The target was a phosphoserine phosphatase RsbU N-terminal domain-containing protein from Actinomycetes.

Target sequence: MTRLEDLLRDYRAAFLRYLPQRSEAALALGYQLGRNAIDDRVSLLNLVGVHHRVLAEVLAGAPEQDIPSITAAASDFLVEVLSTFDMAHRSVHDRPAPFPMHE

Starting nanobody, numbered sequentially along the chain: EVQLVESGGGLVQPGGSLRLSCAASGFKAWFSIEYWVRQAPGKGLEWVSEITNSNGDTKYPDSVKGRFTISRDNAKNTLYLQMNSLRPEDTAVYYCAKLVLSPGLNLREYRGQGTLVTVSS

Modelled complex:
């Protein structure tokens, strides 16, 4: 069993639960997926690939009235999933930004 | 209204086979995840198989991979779990379930009453 297959299954379920209400509880599942991906050493590109695959599955045959909401939710969900990667990147990137006298 | 009714459980010797059925009635949606979970005596729920209705993707945990096969007959609106090479640790109540996304982004989860599988000498 590959960790990528487990991630795909968990991602699909979490995204489905996020769609109806875009709740903070369901969004936290997205954050946990990102944490798990880092812990399992899943590459960023593989994680984004999982997102794209799940999004394509949900969009296939989706009612036209729901497409704008699905795509908006997908954008916000992916941002949450990737937040832990951003935190690691921010520690490298933020060296010049937090000057005490500016802030 | 969606109703799920499991059948096909029973007593079987180790190494034997059973096929579980889950008859569904009610509705159609453009996307669903259909799955089997089981609960062994004194233990929690364990996921054992999943199929996505949009593309037929199937998934299995290592504990059952290669022995269990999930399938669906769309004409009968029935989900199946073929269980081969059964072991005593497969003894559990098996439930079928559906996570269904309907127009308007309504998500509902449905689960049947369960069917008992006992694997014993």
């Amino acid at each position: 069993m590959t960790r990528l297959e487990d991630l795909l299954r968990d991602y699909r379920a979490a995204f489905l639960r996020y769609l109806p209400q875009r709740s903070e509880a369901a969004l936290a599942l997205g954050y946990q997926l990102g944490r798990n991906a880092i812990d399992d050493r899943v590459s960023l590109l593989n994680l984004v690939g999982v997102h794209h695959r799940v999004l394509a599955e949900v969009l296939a045959g989706a009612p036209e009235q729901d497409i704008p909401s699905i795509t908006a939710a997908a954008s916000d969900f992916l941002v949450e999933v990737l937040s832990t990667f951003d935190m690691a990147h921010r520690s490298v990137h933020d060296r010049p930004a937090p000057f005490p006298m500016h802030e | 209204e969606v109703q799920l009714v499991e059948s096909g459980g029973g007593l079987v010797q180790p190494g034997g086979s059973l096929r579980l059925s889950c008859a569904a009635s009610g509705f159609k949606a453009w996307f669903s995840i259909e799955y089997w979970v089981r609960q062994a005596p004194g233990k929690g729920l364990e996921w054992v198989s999943e199929i996505t209705n949009s593309n037929g993707d199937t998934k299995y945990p290592d504990s059952v991979k290669g022995r269990f096969t999930i399938s669906r007959d769309n004409a009968k609106n029935t989900l199946y779990l073929q269980m081969n090479s059964l072991r005593p640790e497969d003894t559990a109540v098996y439930y079928c379930a559906k996570l269904v996304l309907s127009p308007g982004l309504n998500l509902r989860e449905y689960r049947g009453q369960g069917t008992l599988v006992t694997v014993s000498s």

Nothing was measured in a lab: every structure and outcome here came from a computer prediction.

The first candidate carried Ser102Thr in the nanobody's CDR3 loop, where the serine only grazed the target's Asp66. It came out behind the starting design in the prediction and was dropped. The variant could not be placed reliably on the target, and so faint a contact did little to explain why. Threonine's extra methyl group may have disturbed the loop's shape.

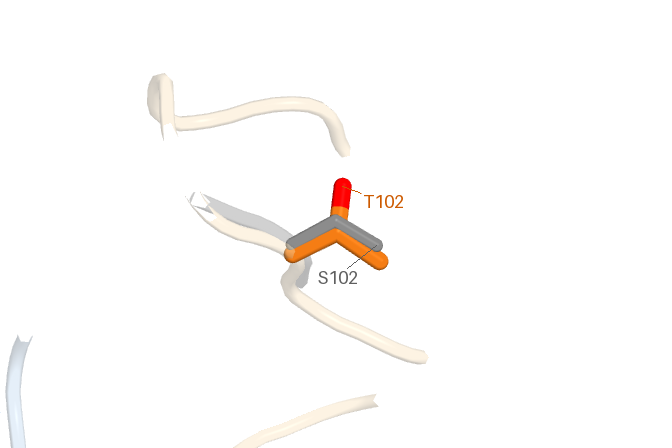
Ser102Thr, with no target residue near enough to draw; close-ups show the old side chain in gray, the new one in orange and any target residues in blue. Throughout, dashed lines are the polar contacts of just the one model drawn; a bond that most other predictions lack is treated as absent in the text.

Next came Glu50Leu in CDR2 with Leu99Val and Glu109Arg in CDR3. Glu50 and Glu109 had formed salt bridges with the target's Arg12 and Arg17, respectively, while Leu99 rested on its Leu16. The prediction put this candidate far behind the start, with no dependable binding arrangement. Removing negative charges from an arginine-rich surface, and adding a positive one, probably hurt, although the shorter side chain at 99 could also have contributed.

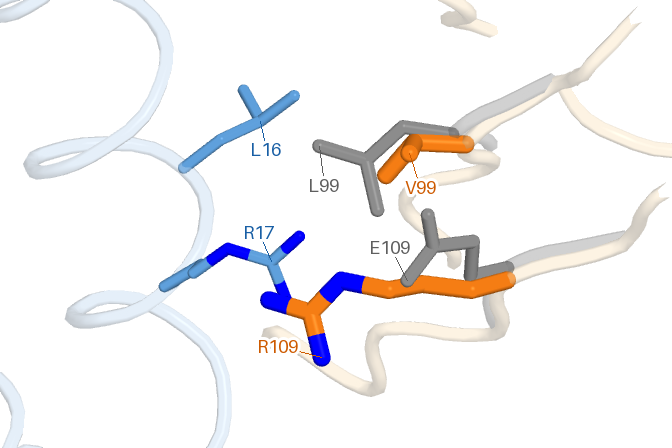
Glu109Arg and Leu99Val, overlaid on the earlier design's pose beside target Leu16 and Arg17.

Another candidate paired Trp30Phe in CDR1 with Thr52Val in CDR2. The tryptophan had hydrogen-bonded to the backbone of target Val58 and lain against Gly61, Ala62, Pro63 and Ile70; the threonine just brushed target Arg12. The pair came out ahead and became the current lead.

Phe30 gave up the hydrogen bond but covered the same residues, while Val52 settled against target Arg12. The binder's Lys59 also no longer sat near the like charge of target Arg53. A smaller ring may have fitted the nonpolar patch better, and valine may have suited the hydrocarbon part of the arginine side chain, but neither could be credited alone.

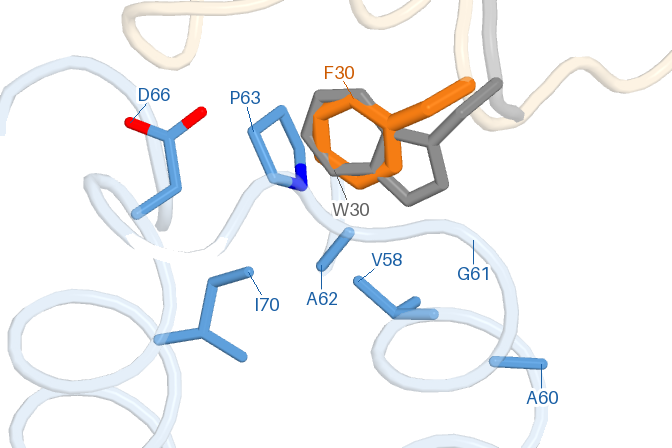
Trp30Phe among target Val58, Ala60, Gly61, Ala62, Pro63, Asp66 and Ile70.

On that new lead, Leu101Gly and Leu105Glu were tried together in CDR3. Leu101 had lightly touched the target's Leu16, Leu19 and Val58, and Leu105 had pressed against its Asp66 and Ile70. This candidate fell far behind, and no convincing complex emerged. A glutamate beside target Asp66 would be expected to trade packing for repulsion, while glycine may have loosened the loop.

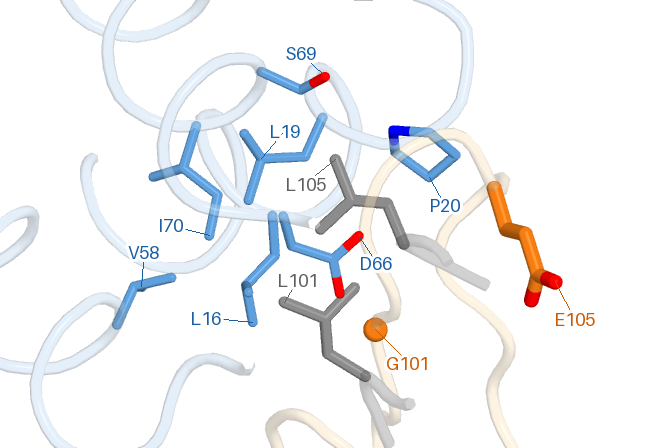
Leu105Glu and Leu101Gly on the earlier design's pose, with target residues including Leu16, Leu19, Val58, Asp66 and Ile70.

Ser54Thr altered a CDR2 residue that skimmed the target's Glu57. In the prediction it finished about level with the current lead and was not kept. Threonine made the same glancing contact, and the binder's Phe31 lost its packing against target Arg12. The added methyl group apparently found little to do.

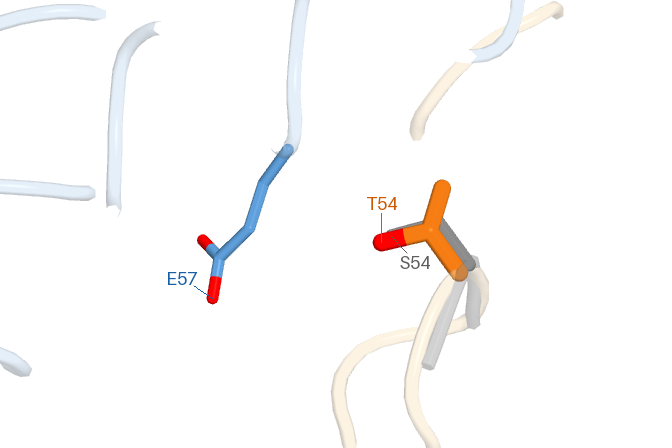
Ser54Thr next to target Glu57.

The single mutation Leu105Gly removed the CDR3 side chain that lay against the target's Asp66 and Ile70. It came out far behind, without a trustworthy position on the target. Because nothing else changed, this showed that the prediction depended on Leu105. The leucine probably buried nonpolar surface against target Ile70, which glycine could not do, and the added backbone flexibility may have compounded the loss.

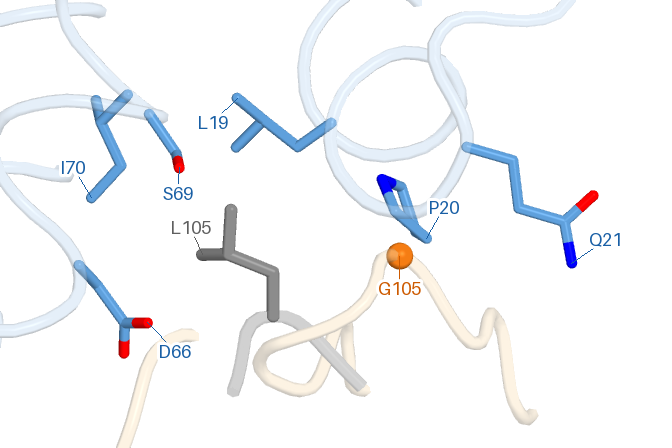
Leu105Gly superimposed on the earlier design's pose, near target residues including Pro20, Asp66, Ser69 and Ile70.

A CDR2 candidate combined Val52Asp, Asp57Gln and Lys59Asn. Val52 had leaned on target Arg12. The binder's Asp57 had made salt bridges to target Arg12 and Arg53, while sitting near the like-charged target Glu57. Lys59 had touched target Glu5 and formed a salt bridge with target Asp6.

The combination trailed the current lead by a wide margin, and its placement was uncertain. Neutral amides could not preserve those salt bridges, and aspartate put a charge at a packing position, so there were several plausible causes.

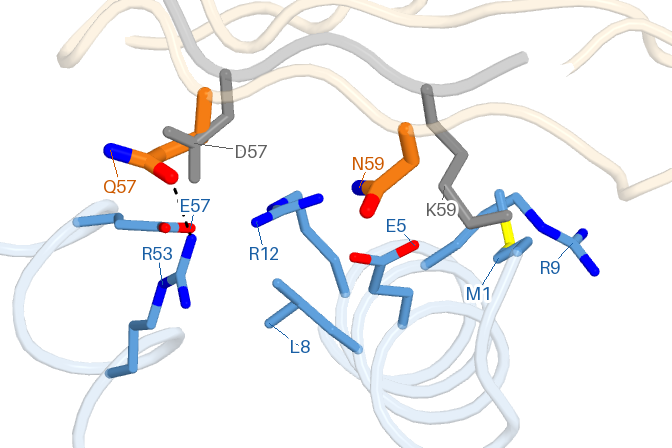
Asp57Gln and Lys59Asn, with target residues including Glu5, Arg9, Arg12, Arg53 and Glu57.

Asn106Thr changed a CDR3 residue with no consistent target contact. The prediction barely distinguished it from the current lead, which stayed in place. Threonine made no lasting contact either, which probably explained why this position accepted a change right beside the sensitive Leu105.

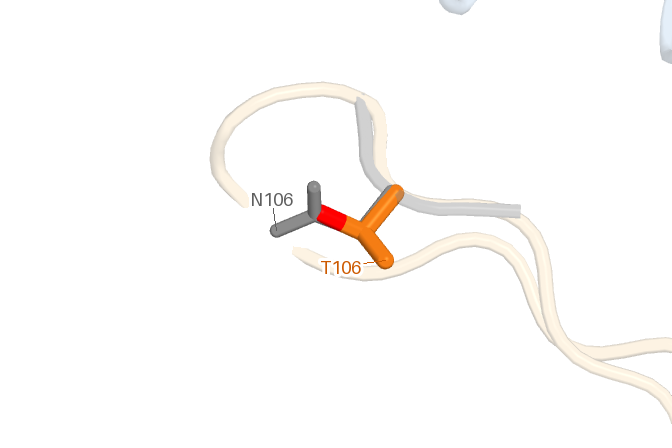
Asn106Thr, with no target residue close enough to show.

Leu99Val, Ser102Lys and Leu105Ala then arrived together in CDR3. Leu99 had sat on target Leu16, Ser102 had grazed target Asp66, and Leu105 had covered target Asp66 and Ile70. The result landed far behind, with no well-defined complex. Trimming both leucines probably removed useful packing, in keeping with the earlier glycine at 105, but the lysine's effect could not be separated from theirs.

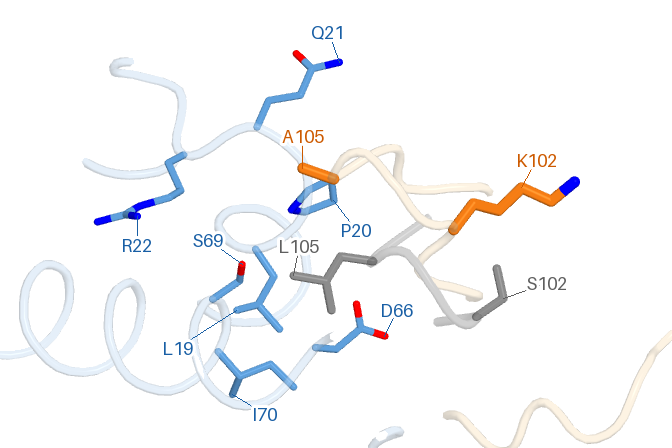
Leu105Ala and Ser102Lys placed on the earlier design's pose, with target residues including Pro20, Arg22, Asp66 and Ile70.

The next candidate joined Asp57Phe in CDR2 to Pro103Asn in CDR3. The aspartate had paired with the target's Arg12 and Arg53, close to its Glu57, and the proline had rested on target Pro63. These mutations came out behind in the prediction. Phe57 only brushed target Arg53, whereas Asn103 preserved the contact with target Pro63. The lost salt bridges seemed the likelier cause, outweighing any relief from the nearby negative charge, though losing proline's rigidity may also have mattered.

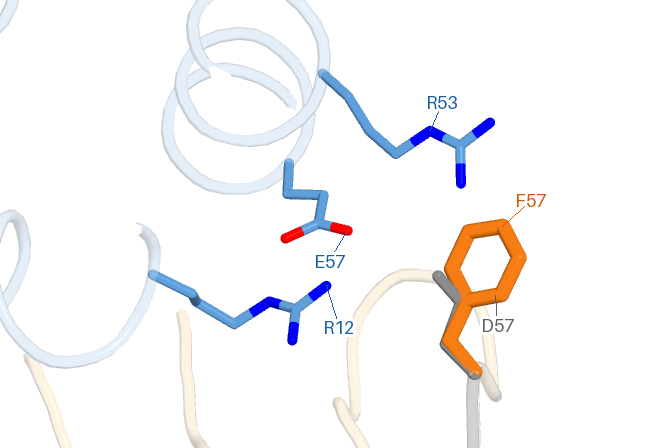
Asp57Phe facing target Arg12, Arg53 and Glu57.

Asn55Ser shortened a CDR2 side chain that hydrogen-bonded to the target's Glu57. It moved ahead in the prediction and was carried forward as the current lead. Serine kept a hydrogen bond to that glutamate and also packed against it, while the binder's neighboring Ser54 gained a hydrogen bond to the glutamate's backbone. The smaller residue probably let the loop sit closer without sacrificing its polar contact.

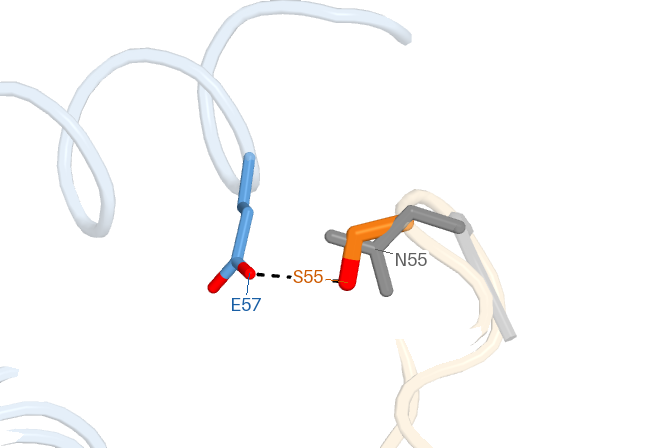
Asn55Ser alongside target Glu57.

Phe30Trp and Ser55Asn restored two starting residues. Phe30 had covered the target's Val58, Gly61, Ala62, Pro63 and Ile70, and Ser55 had both touched and hydrogen-bonded to its Glu57. The reversal came out behind the current lead.

Tryptophan recovered its hydrogen bond to the backbone of target Val58 but no longer packed against Ile70. Asparagine kept only its hydrogen bond, and the binder's Ser54 lost its bond to the target backbone. This suggested that close fit counted for more than tryptophan's hydrogen bond, although the mutations could not be judged separately here.

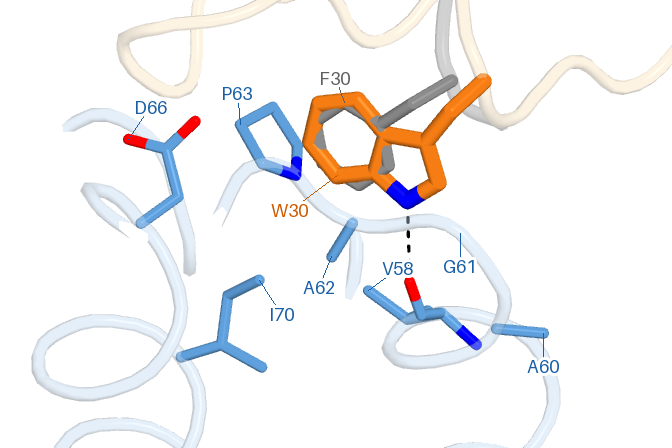
Phe30Trp amid target residues including Val58, Gly61, Ala62, Pro63 and Ile70.

Phe30Leu was then coupled with Leu99Ile, changing the ring on the target's patch around Pro63 and Ile70 and the leucine on its Leu16. The prediction left this candidate far behind, with no reliable docking geometry. Both replacements were hydrophobic, so shape probably mattered too. Leucine lacked the broad face of a ring, and isoleucine branched closer to the backbone; either difference could have spoiled the fit.

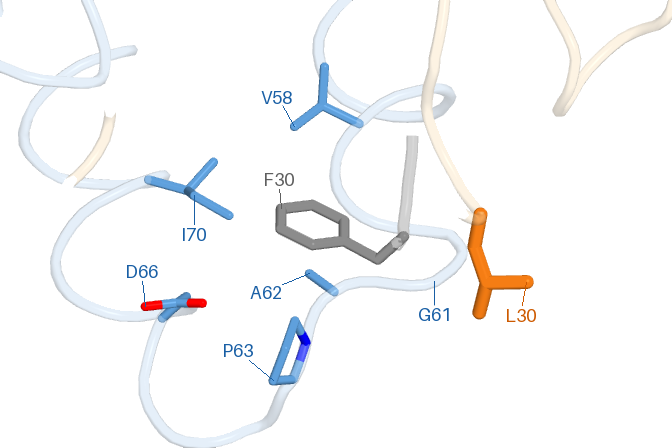
Phe30Leu overlaid on the earlier design's pose, with target Val58, Gly61, Ala62, Pro63, Asp66 and Ile70.

Arg108Gln removed a positive charge from a CDR3 position that had no persistent contact with the target. It ran roughly even with the current lead and was not adopted. Glutamine likewise stayed out of the interface, while the binder's Lys59 shifted its packing from target Asp6 to Met1. The charge at 108 appeared to matter little.

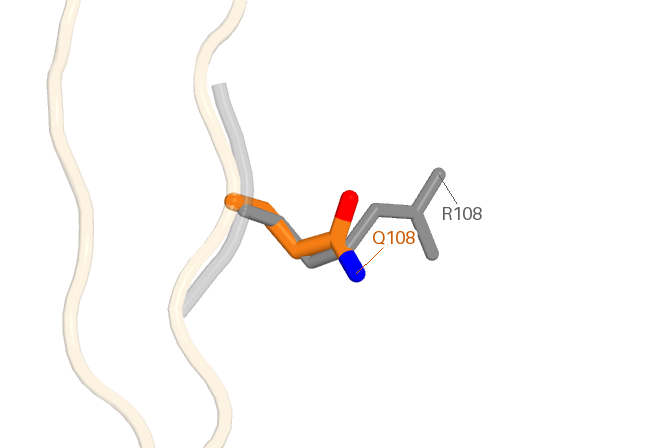
Arg108Gln, with no target residue within drawing range.

Another candidate brought together Lys28Thr and Glu34Asp in CDR1 and Asn53Ser in CDR2. None of the original residues had touched the target consistently. The trio came out ahead, and all three joined the current lead. The replacements made no stable target contacts either, but the binder's Ser54 now packed against target Glu57. The contacts offered little further explanation. A subtle adjustment of the loops was possible, with no way to assign it to one mutation.

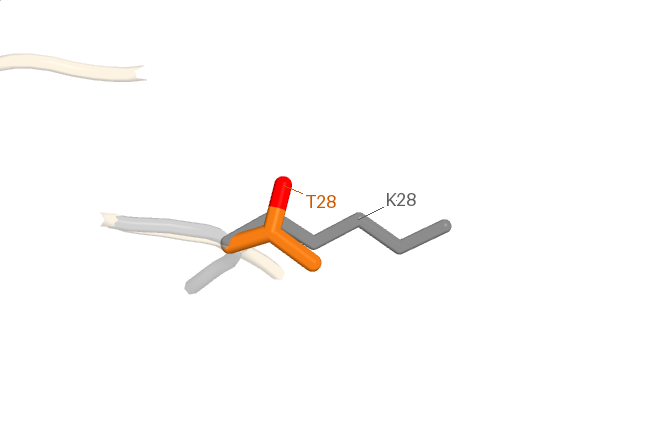
Lys28Thr, with no target residue near enough to appear.

Glu50Phe and Leu101Phe introduced aromatic rings into CDR2 and CDR3. In the current lead, Glu50 lay against the target's Arg9 and formed a salt bridge with it, while Leu101 skimmed the target's Leu16, Leu19 and Val58. This pair finished far behind, and the prediction settled on no credible complex. Losing the salt bridge was a plausible cause, as was crowding from either bulky ring.

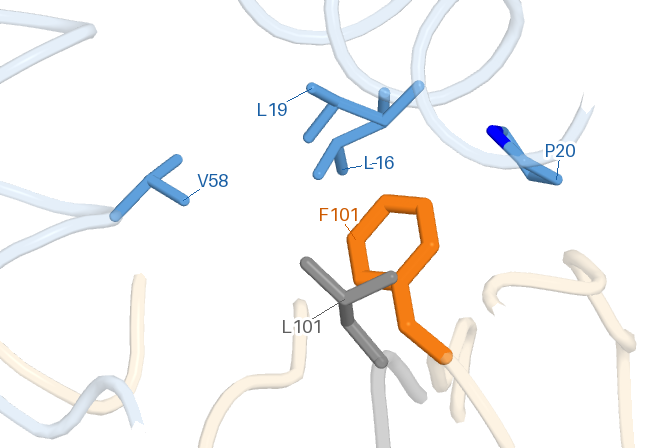
Leu101Phe on the earlier design's pose, beside target Leu16, Leu19, Pro20 and Val58.

Val52Arg and Leu107Glu put charges into CDR2 and CDR3. Val52 had nestled against the target's Arg12 and Glu57, and Leu107 against its Leu16, Arg17 and Pro20. The candidate came out far behind and could not be positioned with confidence. Each new charge had a possible partner nearby, but that apparently did not make up for the lost nonpolar packing. Arginine at 52 may also have been too large, or been repelled by target Arg12.

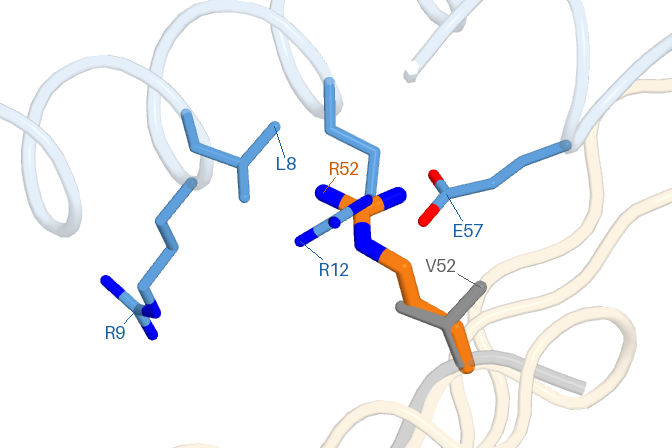
Val52Arg superimposed on the earlier design's pose, with target Leu8, Arg9, Arg12 and Glu57.

The best design overall carried Lys28Thr, Trp30Phe, Glu34Asp, Thr52Val, Asn53Ser and Asn55Ser. It came out far ahead of the starting nanobody, with a confidently predicted interface.

Final sequence: EVQLVESGGGLVQPGGSLRLSCAASGFTAFFSIDYWVRQAPGKGLEWVSEIVSSSGDTKYPDSVKGRFTISRDNAKNTLYLQMNSLRPEDTAVYYCAKLVLSPGLNLREYRGQGTLVTVSS

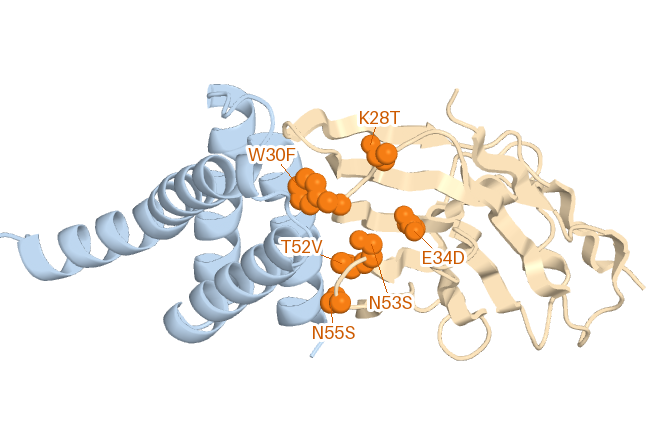
The whole final complex, with the target in pale blue, the binder in pale orange and the side chains that differ from the start as orange spheres.

Against this target, the predictions favored closely fitting hydrophobic side chains in CDR1 and CDR3. The binder's Phe30 covered the target patch of Val58, Gly61, Ala62, Pro63 and Ile70. Its Phe31, Ile33, Leu99 and Leu107 gathered around target Leu16. Its Pro103 met target Pro63, and its Gly104 backbone hydrogen-bonded to target Asp66. The clearest case for a substantial nonpolar side chain was the binder's Leu105, lying against target Asp66 and Ile70.

In CDR2, the predictions favored complementary charges and compact residues. That meant acidic side chains at binder positions 50 and 57 for the target's Arg9, Arg12 and Arg53, and lysine at 59 for its Asp6. It also meant valine at 52 against target Arg12, and small hydrogen-bonding residues at 54 and 55 beside target Glu57, with serine preferred to asparagine at 55.

The predictions disfavored candidates that shortened or charged the contacting CDR3 leucines, removed the CDR2 salt bridges or put a charge at 52, although most of that evidence came from combined mutations. Binder positions 106 and 108 tolerated the substitutions tried, but a light contact was no guarantee of freedom: at 102, even the small step from serine to threonine came out behind.